# Mutational analysis of a nanobody designed against a tail terminator

The target was a tail terminator protein from Pseudomonadaceae, or possibly one domain of it. Its binding site comprised two helical segments and the adjoining strands and loops.

Target sequence: MPIRDVQSEVIEALKTLLAPAGHVEEGDVRTMFDDEDTGLPDSLIVLQPGDTIELGFGQETPRMKNSVREQVTINIVPVTRKRQYAAELRTLRLAVKVATAGNKAGLDSVQGVQLVSFAAQPTVSPEQGRRWAFHVMPLQVTYVQPLQ

Starting nanobody (VHH) sequence: EVQLVESGGGVVQPGGSLRLSCAASGFTFSREAMYWYRQAAGIERELIASINIVGSTEYVDSVKGRFTISRDNSENTMYLQMNSLRAEDTGLYYCAKYTKWPRPGGRESDTGSGVWGQGTLVTVSS

Co-folded model of the target and the binder:
């Protein structure tokens, strides 16, 4: 049996969970809008996986050889090219919150997910002169990753 | 059983208006993005409007400013207000929902089948 990739399962589940909020693409907002002819809607949600850390390693909790606890930050990034982008981004932020309502943001269907929370969002000023505006919603997911 | 039922189609003169309804049952309507498609004779279905779970909308360019999608979660109903109708708007209008995001890698998902109504006919003629 191949070892489960719990992080990949979380990302795929998020794509399904967020679909009611809008069109979802996995990508990197810094580079994915370089071409004008993307065929994308005026607003969408980008999933941008971020850092992964191993919890408890080098701490009092013994490190297990058959599994580890990890935390990944997955940035859920509403983006828009609509003219009234500030209002649109606030609405998309709400749509993401509604779409992820419930226990573990709806990720309790992924075996091994233990804790899910939105991290504190930094204060972000609107970008000037950019065709696409965006807002970053960091989702932190803690899970047990099998190593055997 | 998931069901979508369109109504409100009819015959109207150019420049006229119609309001279509999509009655939904068998799923939690407030948790789903909803879509309007149309199909003119000899043409594949075209996505024309979408509305997400908080009321944000998207439109194809040919209907922007003329059509308005809306939803009433308390009535499990989606609407399409069509103003300034043109002959090229003639066709069958379908409401739809999808449940799945397509997989990465350029191939659209084989598990994200949509649910469609039977359609309501809109005819715009002089």
């Amino acid at each position: 049996m191949p070892i489960r990739d719990v992080q990949s399962e979380v990302i795929e589940a998020l794509k399904t969970l967020l679909a009611p909020a809008g069109h979802v693409e996995e990508g990197d907002v810094r580079t994915m809008f370089d071409d004008e002819d993307t065929g994308l809607p005026d607003s969408l949600i980008v999933l941008q996986p971020g850092d992964t850390i191993e919890l408890g390693f080098g701490q009092e909790t013994p490190r297990m050889k058959n599994s580890v606890r990890e935390q990944v930050t997955i940035n859920i990034v509403p983006v828009t090219r609509k003219r009234q982008y500030a209002a649109e981004l606030r609405t998309l932020r709400l749509a993401v919150k509604v779409a992820t309502a419930g226990n573990k943001a709806g990720l309790d269907s992924v075996q091994g997910v233990q804790l899910v929370s939105f991290a504190a969002q930094p204060t972000v000023s609107p970008e000037q002169g950019r065709r696409w505006a965006f807002h970053v919603m960091p989702l932190q997911v803690t899970y047990v990753q099998p190593l055997q | 059983e998931v069901q979508l039922v369109e109504s409100g189609g009819g015959v109207v003169q150019p420049g006229g208006s119609l309001r279509l309804s999509c009655a939904a049952s068998g799923f939690t309507f407030s948790r789903e993005a909803m879509y309007w498609y149309r199909q003119a004779a000899g043409i594949e279905r075209e996505l024309i409007a979408s509305i997400n779970i908080v009321g944000s909308t998207e439109y194809v360019d040919s209907v922007k400013g003329r059509f308005t999608i809306s939803r009433d979660n308390s009535e499990n109903t989606m609407y399409l207000q069509m103003n300034s109708l043109r002959a090229e708007d003639t066709g069958l209008y379908y409401c739809a929902k999808y449940t799945k995001w397509p997989r990465p890698g350029g191939r659209e998902s084989d598990t994200g089948s949509g649910v469609w109504g039977q359609g309501t006919l809109v005819t715009v003629s002089s």

All structures and binding effects were predicted computationally, and none was measured. Numbering is sequential along each chain and follows no antibody scheme.

In the starting model, binder CDR2 lay against the helices around target Pro20 and Ala95 and reached the loop at Asp42, with CDR1 and CDR3 adding contacts. Each candidate was made from the running best, initially this design, and compared with it.

## 1. p.Asn52Phe/p.Val54Asp

With p.Asn52Phe/p.Val54Asp on the binder, predicted affinity decreased sharply. Binder Asn52 had hydrogen-bonded to the target Ala21 backbone, while Val54 rested against target Leu94 and Ala95. The candidate could not be placed reliably. Losing the amide or bringing a charge to a nonpolar patch could each have been responsible.

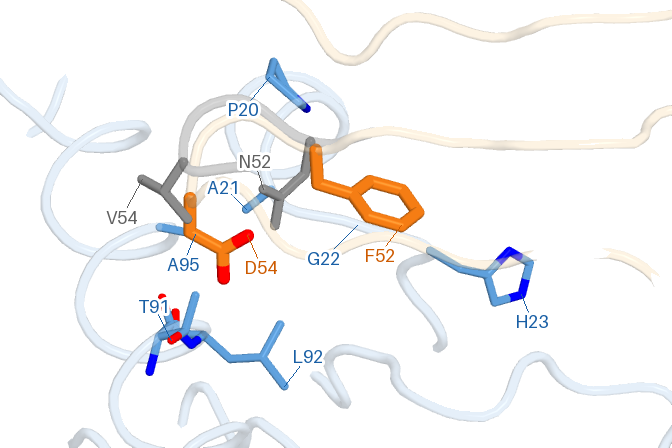
Mutations p.Asn52Phe/p.Val54Asp laid onto the earlier pose near target Ala21 and Ala95, with old side chains gray, new ones orange and target residues blue. The close-ups each come from a single predicted structure, whose polar contacts are dashed; the text follows the consensus of the predictions, so the two can differ.

## 2. p.Asn52Val/p.Thr57Asp

The p.Asn52Val/p.Thr57Asp candidate was predicted to bind far worse, and its pose was uncertain. Valine could not reproduce the hydrogen bond from binder Asn52 to target Ala21. Binder Thr57 had bonded to target Lys82 through its backbone, which aspartate could in principle retain, but the mutations were not tested separately.

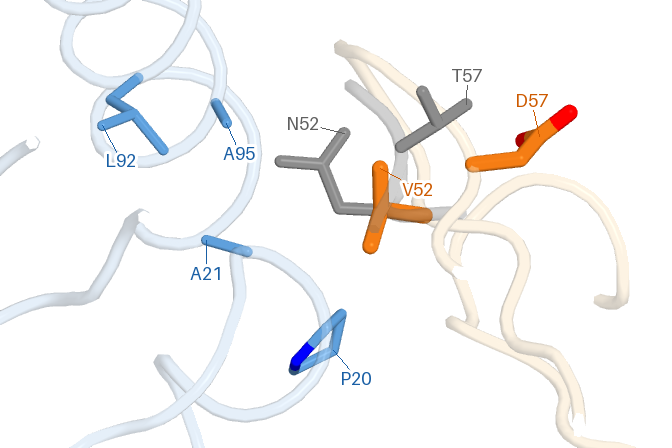
Mutations p.Asn52Val/p.Thr57Asp with target Pro20, Ala21, Leu92 and Ala95.

## 3. p.Asn52Leu/p.Ile53Leu/p.Val54Ile

With p.Asn52Leu/p.Ile53Leu/p.Val54Ile, modelled binding weakened greatly. Binder Ile53 had nestled against target Pro20, Val98 and Ala99, sharing a backbone hydrogen bond with Pro20. No dependable complex emerged, perhaps because this patch was sensitive to side-chain shape, or because binder Asn52 was again removed.

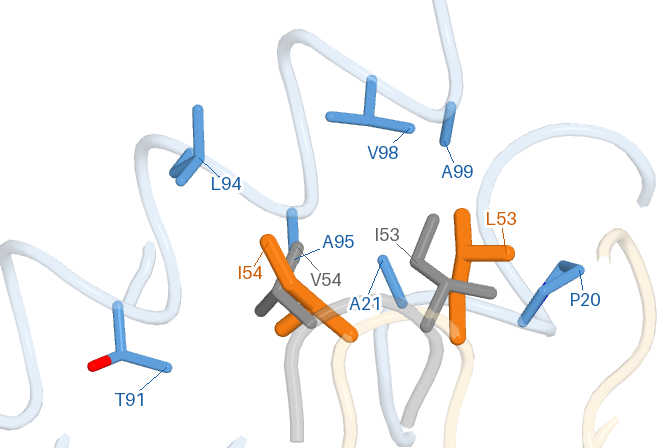
Mutations p.Ile53Leu/p.Val54Ile with target Pro20, Leu94, Ala95 and Val98.

## 4. p.Glu58Asp/p.Thr99Lys/p.Trp101Tyr

For p.Glu58Asp/p.Thr99Lys/p.Trp101Tyr, the computed strength of binding grew, making this the running best. Binder Trp101 had contacted target Lys15, His23 and Val24. The smaller Tyr101 lay against target Ala19, Gly22 and His23, exchanging a hydrogen bond to Val24 for one from its own backbone to His23.

Binder Asp58 kept the bonds to the target Asp42 and Ser43 backbone while avoiding the like charge of Glu88, and binder Lys99 only grazed the target. Elsewhere, binder Ser56 gained a hydrogen bond to target Glu88, and binder Arg103 met target His23. No single mutation could be credited.

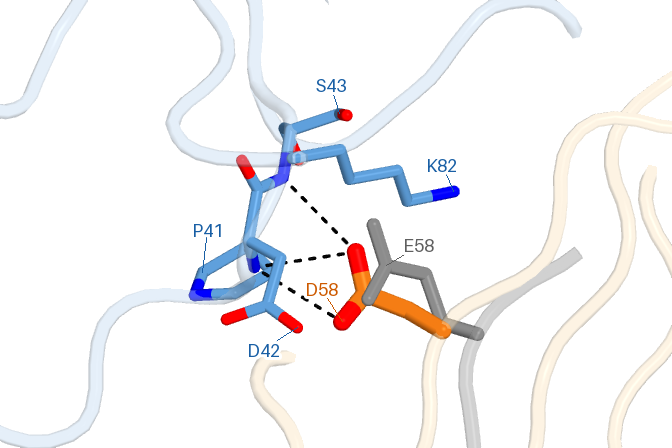
Mutation p.Glu58Asp with target Pro41, Asp42, Ser43 and Lys82.

## 5. p.Asp58Glu/p.Thr111Val

With p.Asp58Glu/p.Thr111Val on the binder, predicted affinity increased relative to the running best. The restored, longer Glu58 kept its hydrogen bonds and now formed a salt bridge with target Lys82, which may have outweighed its renewed proximity to target Glu88. Binder position 111 made no lasting contact before or after, although an indirect contribution remained possible. The running best now carried p.Thr99Lys/p.Trp101Tyr/p.Thr111Val.

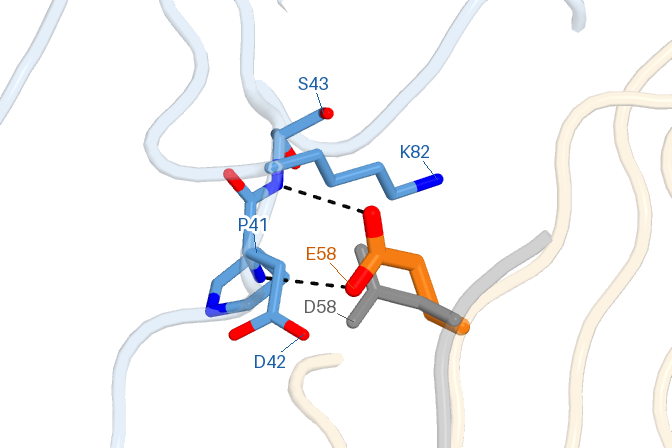
Mutation p.Asp58Glu with target Pro41, Asp42, Ser43 and Lys82.

## 6. p.Lys99Trp/p.Pro104Trp

The p.Lys99Trp/p.Pro104Trp candidate was predicted to bind worse. Binder Trp99 remained peripheral. Whereas Pro104 had touched target Pro41, Trp104 also reached Leu40 and hydrogen-bonded to His23 and the Gly39 backbone. Among other rearrangements, however, binder Val54 lost target Thr91, Ser56 lost target Glu88, and Tyr101 lost target Gly22. The added bulk may have made new contacts at the expense of the existing fit.

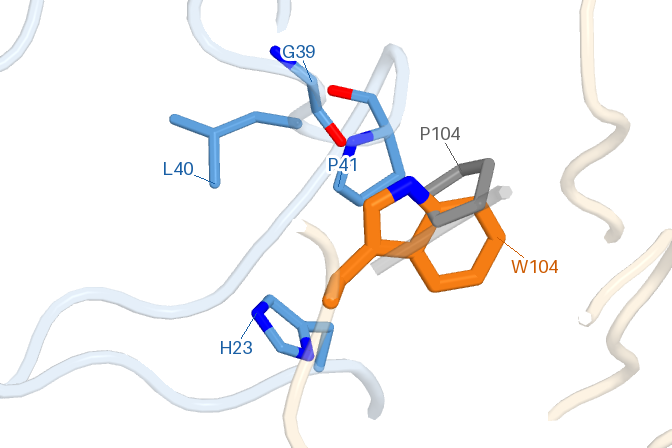
Mutation p.Pro104Trp with target His23, Gly39, Leu40 and Pro41, the old binder laid onto the new pose.

## 7. p.Arg31Lys

With p.Arg31Lys, modelled binding weakened. Binder Arg31, originally hydrogen-bonded to the target Val98 backbone, only brushed target Pro20 in the running best. Lysine did the same and preserved the charge, so the contacts did not explain the decline.

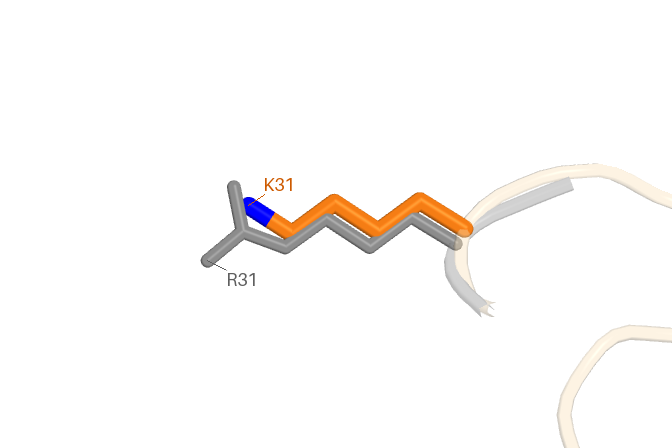
Mutation p.Arg31Lys, with no target residue near enough to draw.

## 8. p.Glu58Tyr

For p.Glu58Tyr, the computed strength of binding fell steeply, and no trustworthy pose was obtained. The carboxylate of binder Glu58 had engaged target Lys82 and the backbone of Asp42 and Ser43. A bulky, neutral ring was probably unable to serve both roles.

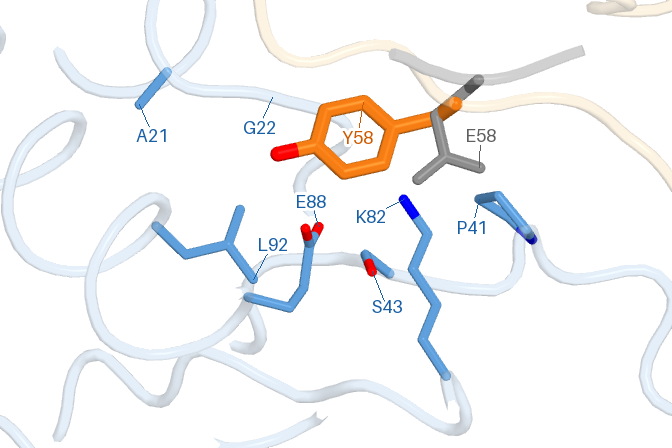
Mutation p.Glu58Tyr with target Pro41, Ser43, Lys82 and Glu88.

## 9. p.Ser56Lys/p.Glu58Leu

With p.Ser56Lys/p.Glu58Leu on the binder, predicted affinity decreased greatly. Lysine might in principle have paired with target Glu88, the partner of binder Ser56, but the pose was too uncertain to tell. Leucine could supply neither the hydrogen bonds nor the salt bridge of binder Glu58, a plausible contributor to the loss.

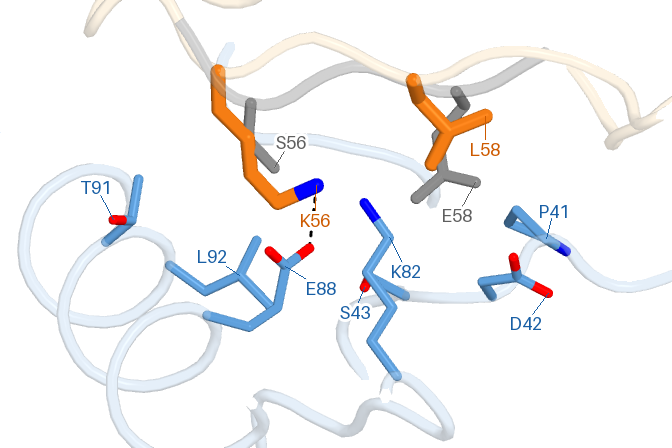
Mutations p.Ser56Lys/p.Glu58Leu with target Asp42, Ser43, Lys82 and Glu88.

## 10. p.Ala33Met/p.Thr57Glu

The p.Ala33Met/p.Thr57Glu candidate was predicted to bind less well. Binder Met33 retained target Pro20 and added Gly22, while binder Glu57 preserved the backbone bond to target Lys82. However, binder Arg103 no longer rested on target His23. Methionine may have crowded that region, although an effect of the new charge could not be excluded.

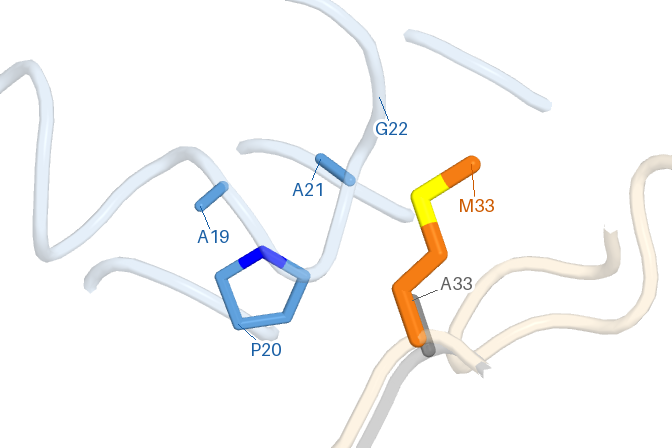
Mutation p.Ala33Met with target Ala19, Pro20, Ala21 and Gly22.

## 11. p.Ser56Arg/p.Arg103Pro

With p.Ser56Arg/p.Arg103Pro, modelled binding weakened severely, leaving no reliable pose. Binder Arg103 had hydrogen-bonded to target His23 and formed salt bridges with Glu25 and Asp37. Proline removed that charge and would constrain the loop, while arginine may have been too large to replace binder Ser56 beside target Glu88.

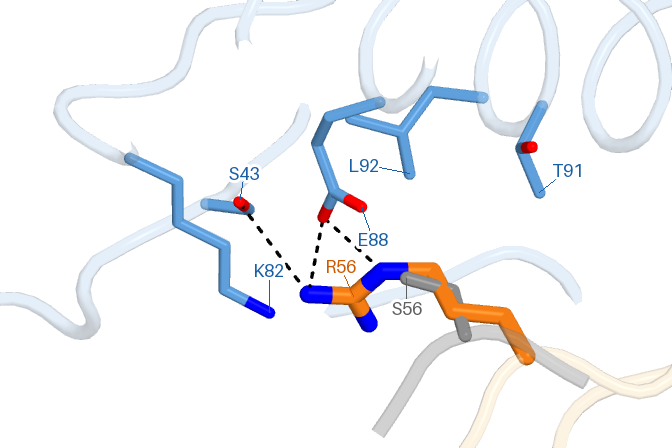
Mutation p.Ser56Arg with target Lys82, Glu88, Thr91 and Leu92.

## 12. p.Arg103Trp

For p.Arg103Trp, the computed strength of binding shrank drastically, and the binder's placement became uncertain. This mutation isolated binder position 103. Tryptophan could in principle lie against target His23 but could not form salt bridges with Glu25 or Asp37, suggesting that a flexible cation mattered more than bulk.

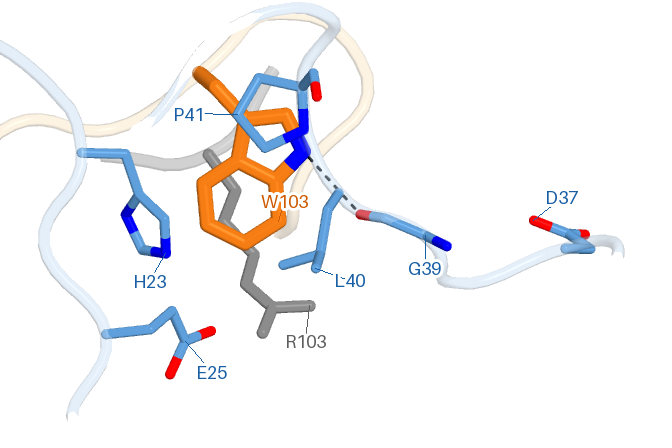
Mutation p.Arg103Trp with target His23, Glu25, Asp37 and Leu40.

## 13. p.Tyr98Leu

With p.Tyr98Leu on the binder, predicted affinity increased, and the mutation joined the running best. Neither side chain at this CDR3 position touched the target consistently, but binder Ile53 gained contact with target Ala95. The benefit was presumably indirect, perhaps arising from the way the smaller residue let the binding loops settle.

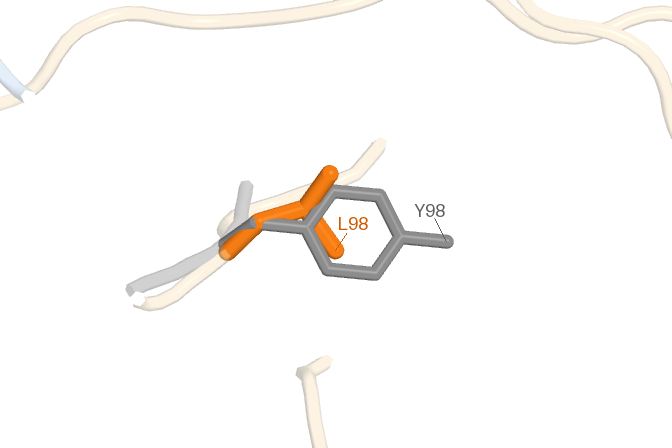
Mutation p.Tyr98Leu, with no target residue near enough to draw.

## 14. p.Thr28Ala/p.Arg31Lys/p.Pro102Val

The p.Thr28Ala/p.Arg31Lys/p.Pro102Val candidate was predicted to bind much worse and could not be positioned with confidence. Binder Thr28 had made no stable contact, and Arg31 and Pro102 only skimmed target Pro20 and His23, respectively, so direct contacts explained little. Lys31 had already been unfavorable alone, and removing proline may also have loosened CDR3.

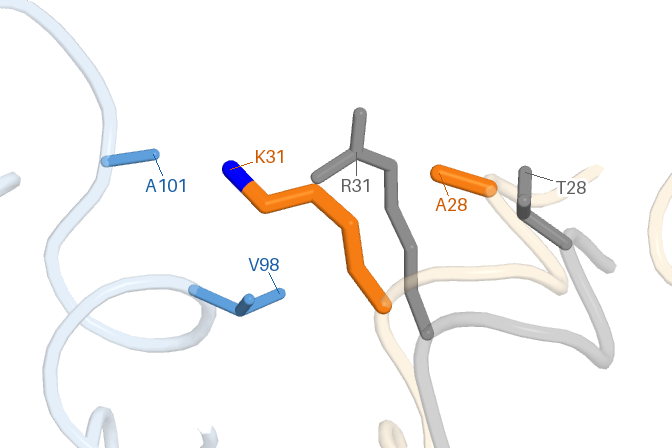
Mutations p.Thr28Ala/p.Arg31Lys with target Val98 and Ala101.

## 15. p.Glu58Phe

With p.Glu58Phe, modelled binding weakened sharply. Binder Phe58 made no persistent contact, forfeiting the interactions with target Pro41, Asp42, Ser43 and Lys82. Binder Ile53, Val54 and Ser56 also lost target Ala99, Thr91 and Glu88, respectively, suggesting that the glutamate helped to seat the rest of CDR2.

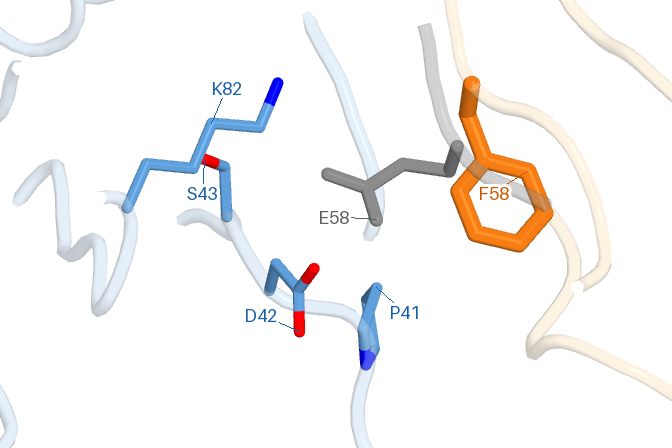
Mutation p.Glu58Phe with target Pro41, Asp42, Ser43 and Lys82.

## 16. p.Glu58Lys

For p.Glu58Lys, the computed strength of binding dropped greatly. Binder Lys58 formed a salt bridge with target Glu88, but approached the like charge of Lys82 and lost the bonds to Asp42 and Ser43. Binder Ser56 and Thr57 also lost their hydrogen bonds, and new ones from Arg31 to the backbone of target Val98 and Ala99 did not compensate. Despite its acidic neighbors, this position appeared to need a carboxylate.

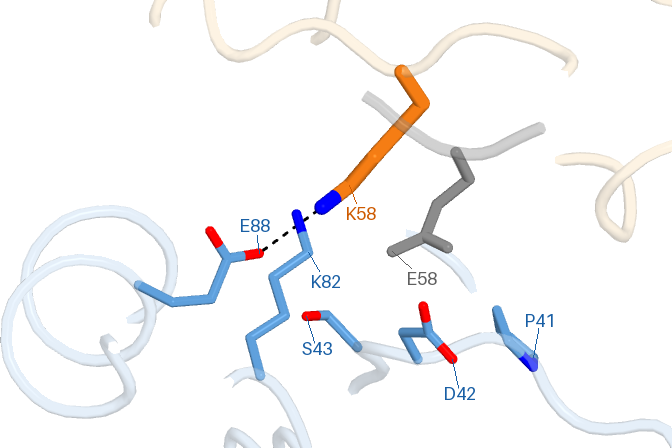
Mutation p.Glu58Lys with target Asp42, Ser43, Lys82 and Glu88.

## 17. p.Ile53Trp/p.Tyr101Thr/p.Pro102Asn

With p.Ile53Trp/p.Tyr101Thr/p.Pro102Asn on the binder, predicted affinity decreased steeply, and no credible pose remained. Tryptophan may have overfilled the space that binder Ile53 occupied among target Pro20, Ala95, Val98 and Ala99. Threonine removed the ring lying against target Ala19, Gly22 and His23, and asparagine may have made CDR3 more flexible. These effects could not be separated.

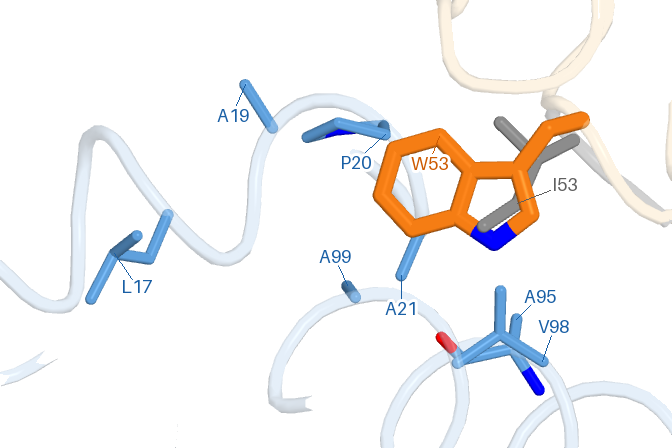
Mutation p.Ile53Trp laid onto the earlier pose near target Pro20, Ala95, Val98 and Ala99.

## Final design and preferences of the target

Candidate 13 was the best overall. It carried p.Tyr98Leu/p.Thr99Lys/p.Trp101Tyr/p.Thr111Val, had a confidently modelled interface, and was predicted to bind far better than the starting design.

Final sequence: EVQLVESGGGVVQPGGSLRLSCAASGFTFSREAMYWYRQAAGIERELIASINIVGSTEYVDSVKGRFTISRDNSENTMYLQMNSLRAEDTGLYYCAKLKKYPRPGGRESDVGSGVWGQGTLVTVSS

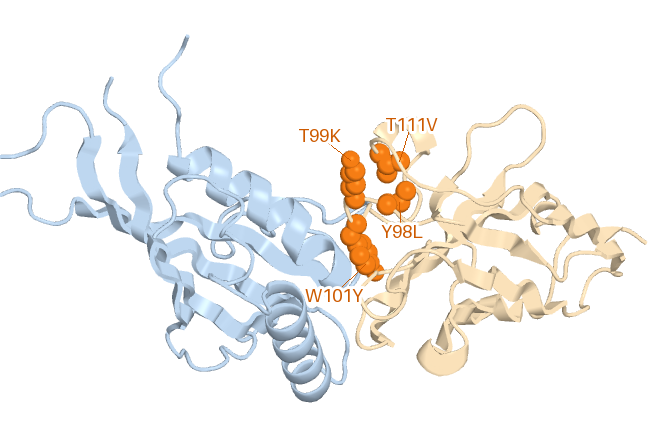
The final complex, with the target pale blue, the binder pale orange and side chains differing from the start as orange spheres.

The predictions favored an interface carried by CDR2, with Asn52 bonding to the target Ala21 backbone, compact branched side chains at binder positions 53 and 54 against the helices, and a small hydroxyl at binder position 56 facing target Glu88. These preferences were inferred from combined mutations. Single mutations gave firmer support to a carboxylate at binder position 58, between target Lys82 and the Asp42 and Ser43 backbone, and to arginine at binder position 103, beside target His23 and Glu25. Binder Tyr101 suited the surface around target Gly22, although its contribution was never isolated, while binder Leu98 and Arg31 were preferred despite little direct contact.

The predictions argued against aromatic or positive residues at binder position 58 and against removing the charge at 103. More tentatively, they disfavored hydrophobic replacements for Asn52, a negative charge at 54, long cations at 56, and added bulk at 33, 53 or 104.